# Substitutions at the interface of a minibinder with 5'(3')-deoxyribonucleotidase

The starting design was a 63-residue minibinder that lay against 5'(3')-deoxyribonucleotidase with its β-sheet and a helix. All structures and effects on binding described here were predicted from computer-generated complexes, and none was measured.

Target sequence: MVIFVDMDEVIADTYGAHIEIYNKQFSENLTLELCNGNEVWRMVPPERQQSVRDHARNRGFFRNLKPIKNAQVVLRKLNEKHEVYIASAAMQFPNSLEEKSDWLDEHLSFIPWQNRILCGHKHILLGDVLIDDRSYNLEKFDGRTLLFTSPHNIRTTGFERANNWLEVADKLL

Starting binder sequence: PDYLTYEWDVVDSNGRKFLRINIRDRKRGVSSELYVAAVDGIPEAEQVQIIVNIFRRYRARKQ

A model of the two together, with the target as the first chain:
């Protein structure tokens, strides 16, 4: 099979990074539980919202993301049986191309560099499976879609859901 | 396929080389710009093969 896998909130923990940066930046104690399924920027005072949304424009944001639990192990197994591509939206932020590429070199070195796609719009891609946390990417994919659970999509319906990488393994391995 | 058109070049971003691909699907009316992190000195034939492999499923869709 040809499998496309999103990076942000599927393999790399951007949600947690926003919380950590915000708490350090403003001396606050925001937690995942307090965000209650909302985007992180929605949980801060209006005058701070743009600062949180701009985290991704800062040098080091994408380079220093933590891998999501079990992503590397399961992706290694999927790559042994299938053609796995990383498909990440990367055009909005000045440092994202290089930082995401360096991050993938460190954490997902078993994915061939030819299979690591940084793109504007994923709708151009045709394959058998798309794993993504955003419904707008899944809606246009002409194949099997797996909605990967992220804190911001816990109420999303209408898609086959995988709550973690172990569930992805049960579905695809 | 005839309805899938693409242009490509190699660009440098912050000391790292990328294969930049501009691609259009005329049947669906969608287009995108894609980047693949490349090593230095990839021959043009290999650049084309990378693009063909990414979009190989378009060949399975006739009509």
């Amino acid at each position: 099979m040809v499998i496309f896998v999103d990076m942000d909130e599927v393999i790399a923990d951007t949600y947690g990074a926003h919380i950590e940066i915000y708490n350090k930046q403003f001396s606050e104690n925001l937690t995942l539980e307090l965000c209650n399924g909302n985007e992180v920027w929605r949980m801060v005072p209006p005058e701070r919202q743009q600062s949180v949304r701009d985290h991704a424009r800062n040098r080091g944001f994408f380079r220093n993301l933590k891998p999501i639990k079990n992503a590397q192990v399961v992706l290694r197994k999927l790559n042994e049986k299938h053609e796995v591509y990383i498909a990440s939206a990367a055009m909005q932020f000045p440092n994202s191309l290089e930082e995401k590429s360096d991050w993938l070199d460190e954490h997902l070195s078993f994915i061939p560099w030819q299979n690591r796609i940084l793109c504007g719009h994923k709708h151009i891609l045709l394959g058998d499976v798309l794993i993504d946390d955003r419904s707008y990417n899944l809606e246009k994919f002409d194949g099997r879609t797996l909605l990967f659970t992220s804190p911001h999509n816990i109420r999303t319906t209408g898609f086959e859901r995988a709550n973690n990488w172990l569930e992805v393994a049960d579905k695809l391995l | 396929p005839d309805y899938l058109t693409y242009e490509w070049d190699v660009v440098d971003s912050n000391g790292r080389k990328f294969l930049r691909i501009n691609i259009r699907d005329r049947k669906r009316g969608v287009s995108s710009e894609l980047y693949v992190a490349a090593v230095d000195g990839i021959p043009e034939a290999e650049q084309v093969q990378i693009i063909v492999n990414i979009f190989r499923r378009y060949r399975a869709r006739k009509q």

The binder's third strand paired with the target backbone, E33 with target G120 and Y35 with target L118. On one side, binder N14, R16 and F18 met the target helix spanning L97 to D105. On the other, the binder's helix covered a hydrophobic surface formed by target W113, I117 and I124 to L126. Each variant was made from, and compared with, the best design so far, termed the baseline.

(1) The first variant combined S32D, Y35F and Y58H. S32 had hydrogen-bonded to the backbone of target H121, Y35 had rested on target M91 and L97, and Y58 had bonded to the backbone of target I124. The variant lost much of its predicted affinity. No reliable pose emerged. A charge at position 32, close to hydrophobic target I124, may have been costly, although its effect was not isolated.

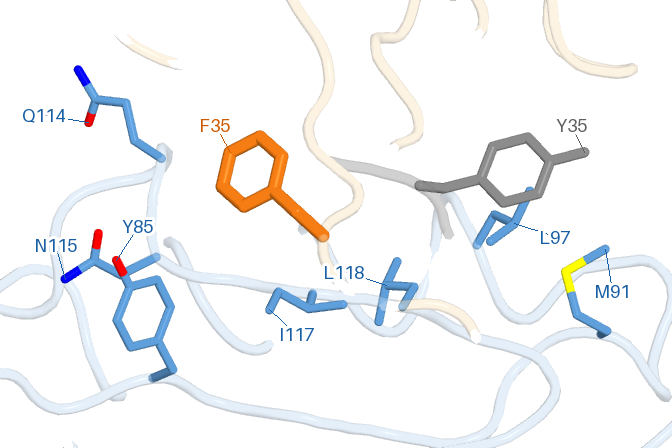
Y35F overlaid on the baseline pose near target M91, L97 and L118, with the old side chain gray, the new one orange and target residues blue. In every panel, a dashed line is a polar contact in that particular model; the text goes by what most predictions agree on, which may be fewer bonds.

(2) R28Q and S31T replaced an arginine that bonded to the backbone of target H123 and a serine that only grazed target H121. Predicted binding was far weaker than that of the baseline. The binder could not be placed with confidence, perhaps because the shorter, neutral glutamine could not reproduce the arginine's hydrogen bond.

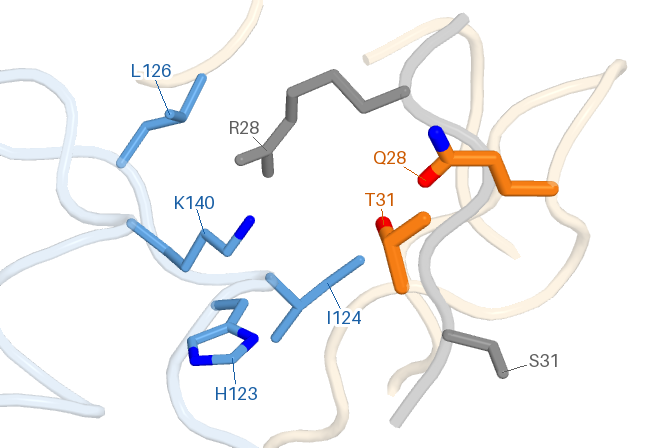
R28Q and S31T overlaid on the baseline pose near target H123, I124 and L126.

(3) R16P, I23L and R61S altered residues that had, respectively, formed salt bridges with target D102 and D105, touched target I124, and leaned on target L126. Relative to the baseline, they made the modelled interaction far weaker. The pose was uncertain. Proline forms no salt bridges and lacks the amide hydrogen used in strand pairing, making R16P a plausible cause.

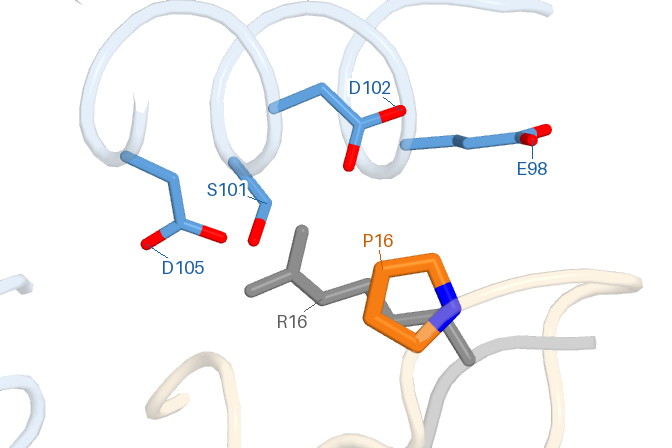
R16P beside target E98, S101, D102 and D105.

(4) N14F, D25M and A37N came next. N14 had hydrogen-bonded to target E98, whereas D25 had merely brushed target I124, and A37 target S101, W113 and R116. The variant suffered a large loss of predicted affinity. No dependable complex was obtained. Phenylalanine could not have kept the hydrogen bond, and asparagine may have crowded position 37.

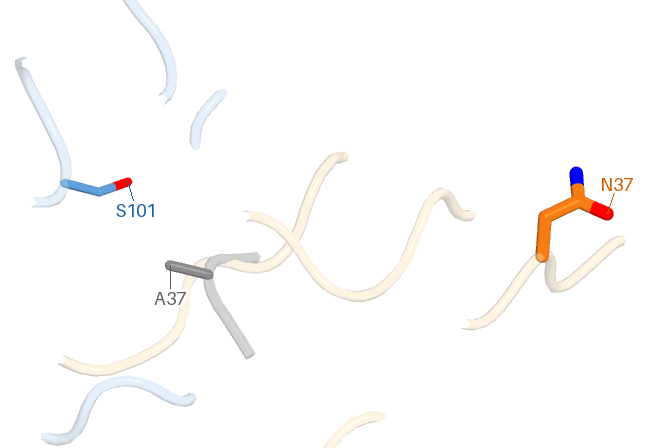
A37N overlaid on the baseline pose beside target S101.

(5) R16E and R56K changed two salt-bridging residues, R16 paired with target D102 and D105, and R56 with target E83. Computed binding fell far below that of the baseline. The new contacts could not be established. R56K preserved its charge, so repulsion between E16 and the two target aspartates was the likelier explanation.

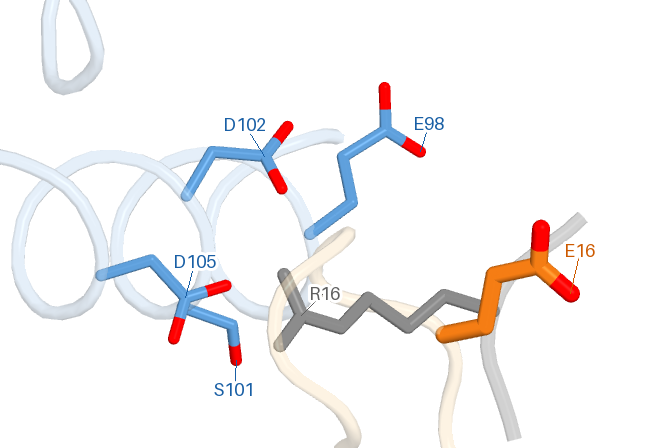
R16E overlaid on the baseline pose near target E98, S101, D102 and D105.

(6) R26P was paired with Y35F. R26 had occupied a loop without lasting target contact, while Y35 had lain against target M91 and L97. The pair made the predicted interaction far stronger, and this variant became the baseline. P26 made no stable contact either, while F35 kept the tyrosine's contacts and added packing against target L118. Binder V39 and Q47 reached target W113 as binder I42 left it, and binder Y58 now lay against target V2 and Y85. Removing the hydroxyl may have suited the nonpolar site, and proline may have stiffened the loop, but their contributions could not be separated.

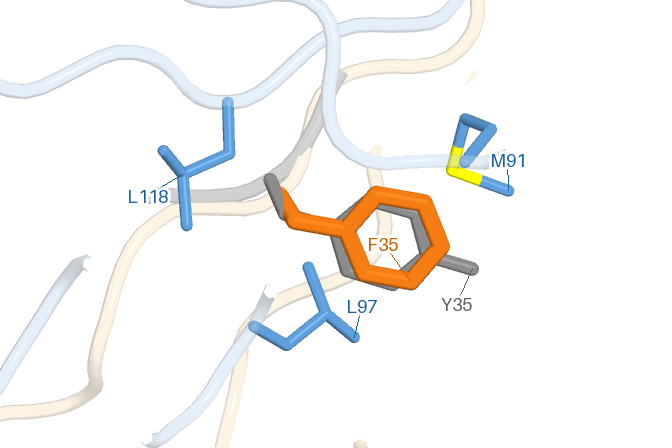
Y35F among target M91, L97 and L118.

(7) F35V and K62I replaced the ring lying on target M91, L97 and L118, and a lysine that touched target L126 and bonded to the backbone of target D142. The variant's predicted affinity dropped sharply. It had no well-defined pose. Valine was probably too short to fill the ring's place, and an isoleucine side chain cannot donate a hydrogen bond.

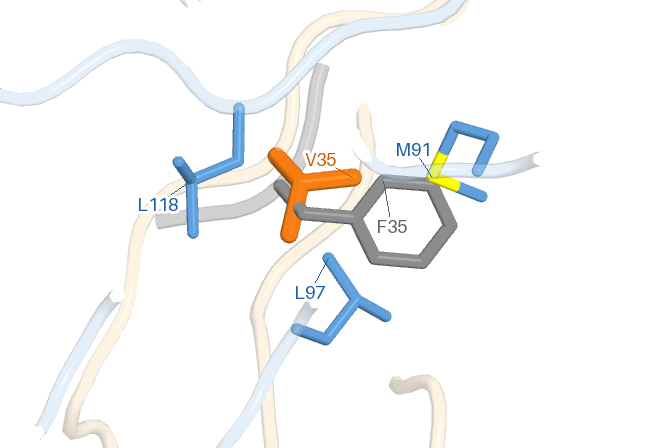
F35V among target M91, L97 and L118.

(8) R28E, Y58D and R59G affected three hydrogen-bonding residues: R28 and R59 had engaged the target backbone at H123 and I124, and Y58 had engaged target Y85. Modelled binding was much weaker than the baseline's. None of the new residues held a steady contact, the pose shifted, and binder S32 lost its bond to target H121. Losing several hydrogen bonds and the associated packing probably released this edge of the interface.

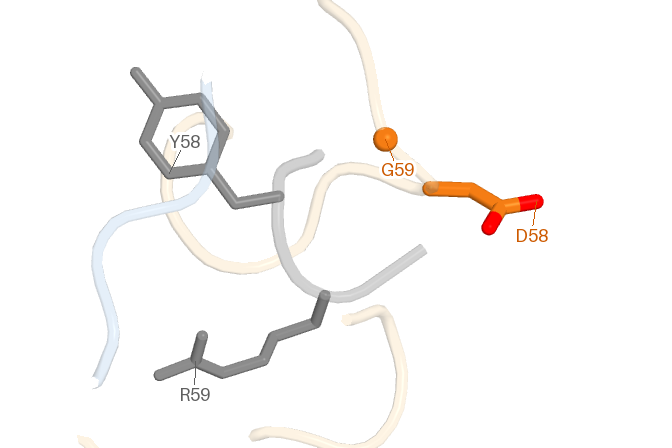
Y58D and R59G, with the baseline binder overlaid on the variant's pose.

(9) F18E, R28M and R59Y were introduced together. F18 had covered target L97, E98 and S101, while both arginines had touched target L126 and bonded to the nearby backbone. The substitutions greatly weakened the predicted interaction. No trustworthy pose was found. Glutamate was probably ill suited to lie between nonpolar L97 and acidic E98 of the target, and losing the arginines may have added to the cost.

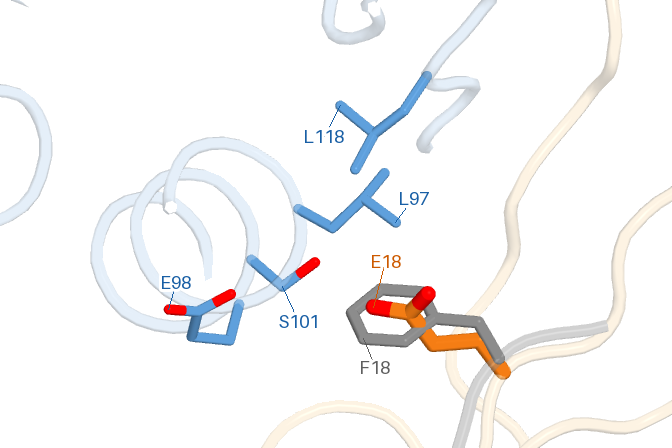
F18E overlaid on the baseline pose near target L97, E98 and S101.

(10) V36D and Q47W changed two residues that had rested against target W113. The variant lost a great deal of computed affinity. Its placement was unresolved, but burying an aspartate beside the target's indole ring would probably be unfavorable, and the added tryptophan may have been too bulky.

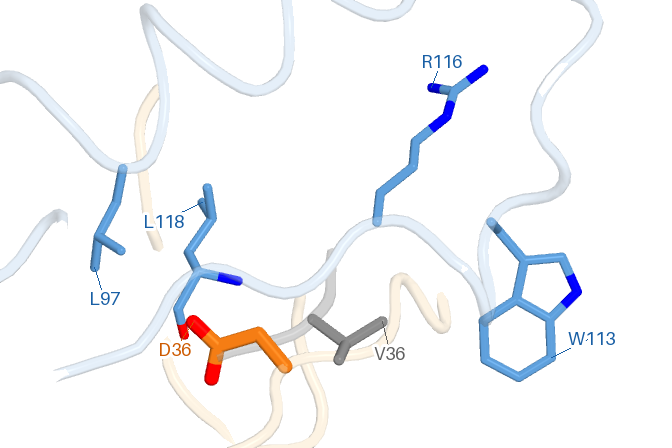
V36D overlaid on the baseline pose near target L97, W113, R116 and L118.

(11) N14S, V39N and Y58H altered residues that had contacted target E98, target W113, and target V2 and Y85, respectively. Predicted binding was stronger than that of the baseline, and all three were carried forward. S14 and N39 preserved their predecessors' contacts. H58 did too, while adding packing against target L126 and a hydrogen bond to its backbone. Binder I42 and I50 gained contact with target W113, although binder L34 and F35 lost packing against target I117 and L118. The histidine's extra bond may have helped, but Y58H had also appeared in the much poorer first variant and was never tested alone.

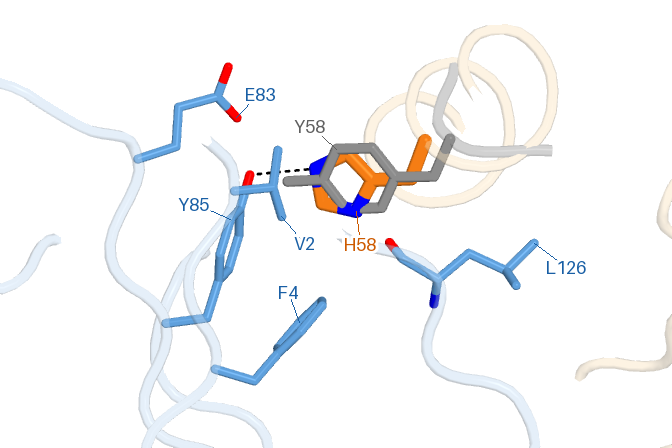
Y58H among target V2, F4, E83, Y85 and L126.

(12) F35M and I51N replaced the ring on target M91 and L97 and a helix residue touching target W113 and Q114. Relative to the new baseline, they made the modelled interaction far weaker. No pose could be assigned confidently. Flexible methionine may have packed less well than a flat ring, and asparagine probably offered target W113 too little nonpolar surface.

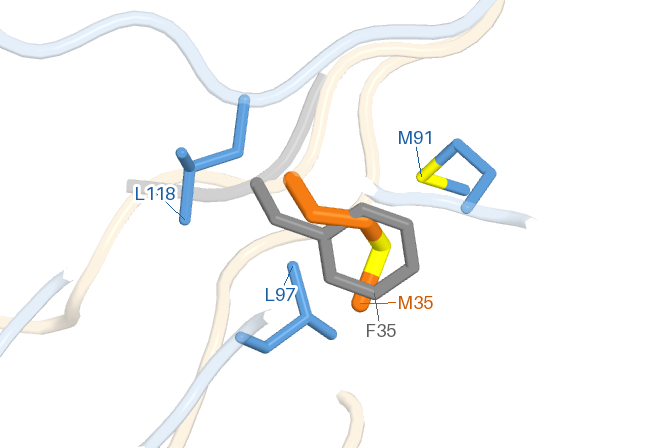
F35M among target M91, L97 and L118.

(13) Q47K accompanied I54L. Q47 had lain on target W113, and I54 on target Y85 and Q114. The variant showed a steep fall in predicted affinity. K47 had no persistent contact, L54 met target I117 instead, and binder N39 also left target W113. Thinner coverage of that tryptophan and altered branching at position 54 may both have mattered.

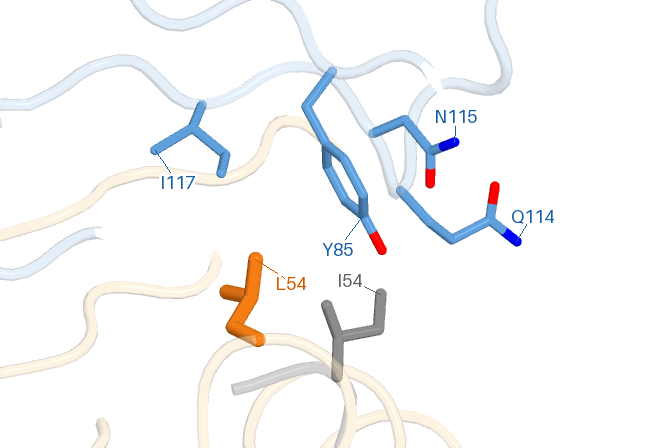
I54L near target Y85, Q114, N115 and I117.

(14) V30L and F55Y enlarged two residues that shared target I124, with V30 also touching target H123 and F55 target I117 and L125. Binding was predicted to be far weaker than the baseline's. L30 retained only target H123, and Y55 exchanged its former partners for target L126. Farther away, binder D12 came close to the like charge of target E98. The hydrophobic site may have been unable to accommodate the added hydroxyl.

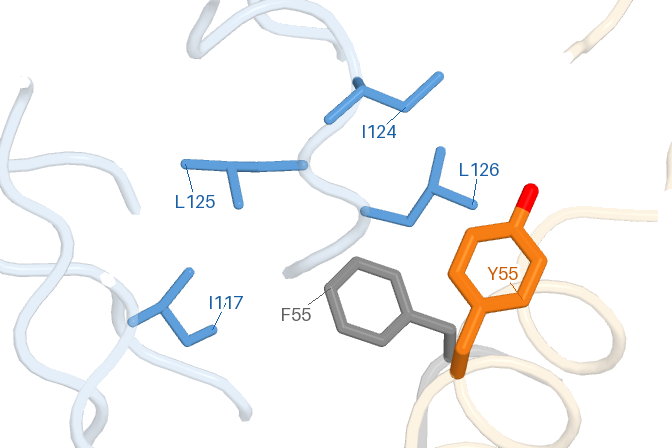
F55Y near target I117, I124, L125 and L126.

(15) N39Y, I54V and H58V changed residues that had touched target W113, target Y85 and Q114, and target V2, Y85 and L126, respectively. Together they made the computed interaction much weaker. The binder's position was uncertain. Valine could not have supplied either of the histidine's hydrogen bonds, and two smaller side chains may have left a gap over target Y85.

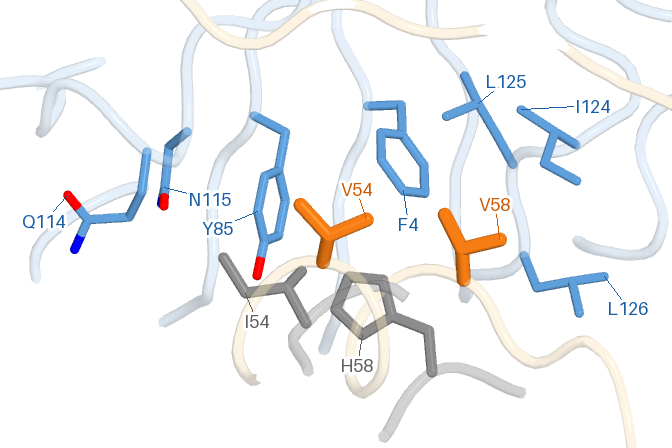
H58V and I54V overlaid on the baseline pose near target Y85, Q114 and L126.

(16) L34E was combined with I51L. L34 had only skimmed target I117, L118, C119 and I124, whereas I51 had pressed against target W113 and Q114. The variant lost much of its expected affinity. No reliable contacts were available to explain this, though a charge in the nonpolar surroundings of position 34 was a plausible liability.

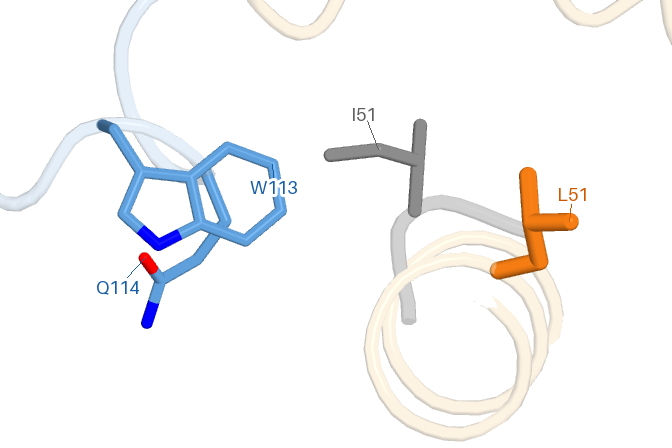
I51L overlaid on the baseline pose beside target W113 and Q114.

The best design overall was variant 11, which carried N14S, R26P, Y35F, V39N and Y58H. Its interface was modelled with confidence, and its predicted binding was far stronger than that of the starting design.

Final binder sequence: PDYLTYEWDVVDSSGRKFLRINIRDPKRGVSSELFVAANDGIPEAEQVQIIVNIFRRHRARKQ

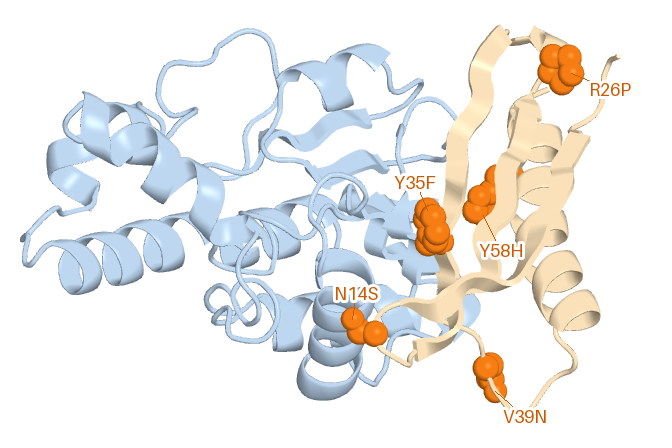
The final complex, with the target pale blue, the binder pale orange and side chains that differ from the start shown as orange spheres.

Because every variant carried several substitutions, preferences at single positions remained inferences. The predictions favored a binder strand paired with target L118 and G120, bearing phenylalanine at position 35 against target M91 and L97. They favored nonpolar side chains at binder positions 36, 42, 50 and 51 around target W113, isoleucine at 54, and phenylalanines at 18 and 55 against target L97 and the target I117, I124 and L125 patch, respectively. Around this core, the preferred binder had R16 facing target D102 and D105, a small hydrogen-bonding residue at 14, R28, H58 and K62 bonding to the target backbone, and proline in the loop at 26. The predictions disfavored variants that placed acidic residues at binder positions 16, 18, 28, 32, 34, 36 or 58, removed the ring at 35 or 58, or added a hydroxyl at 55.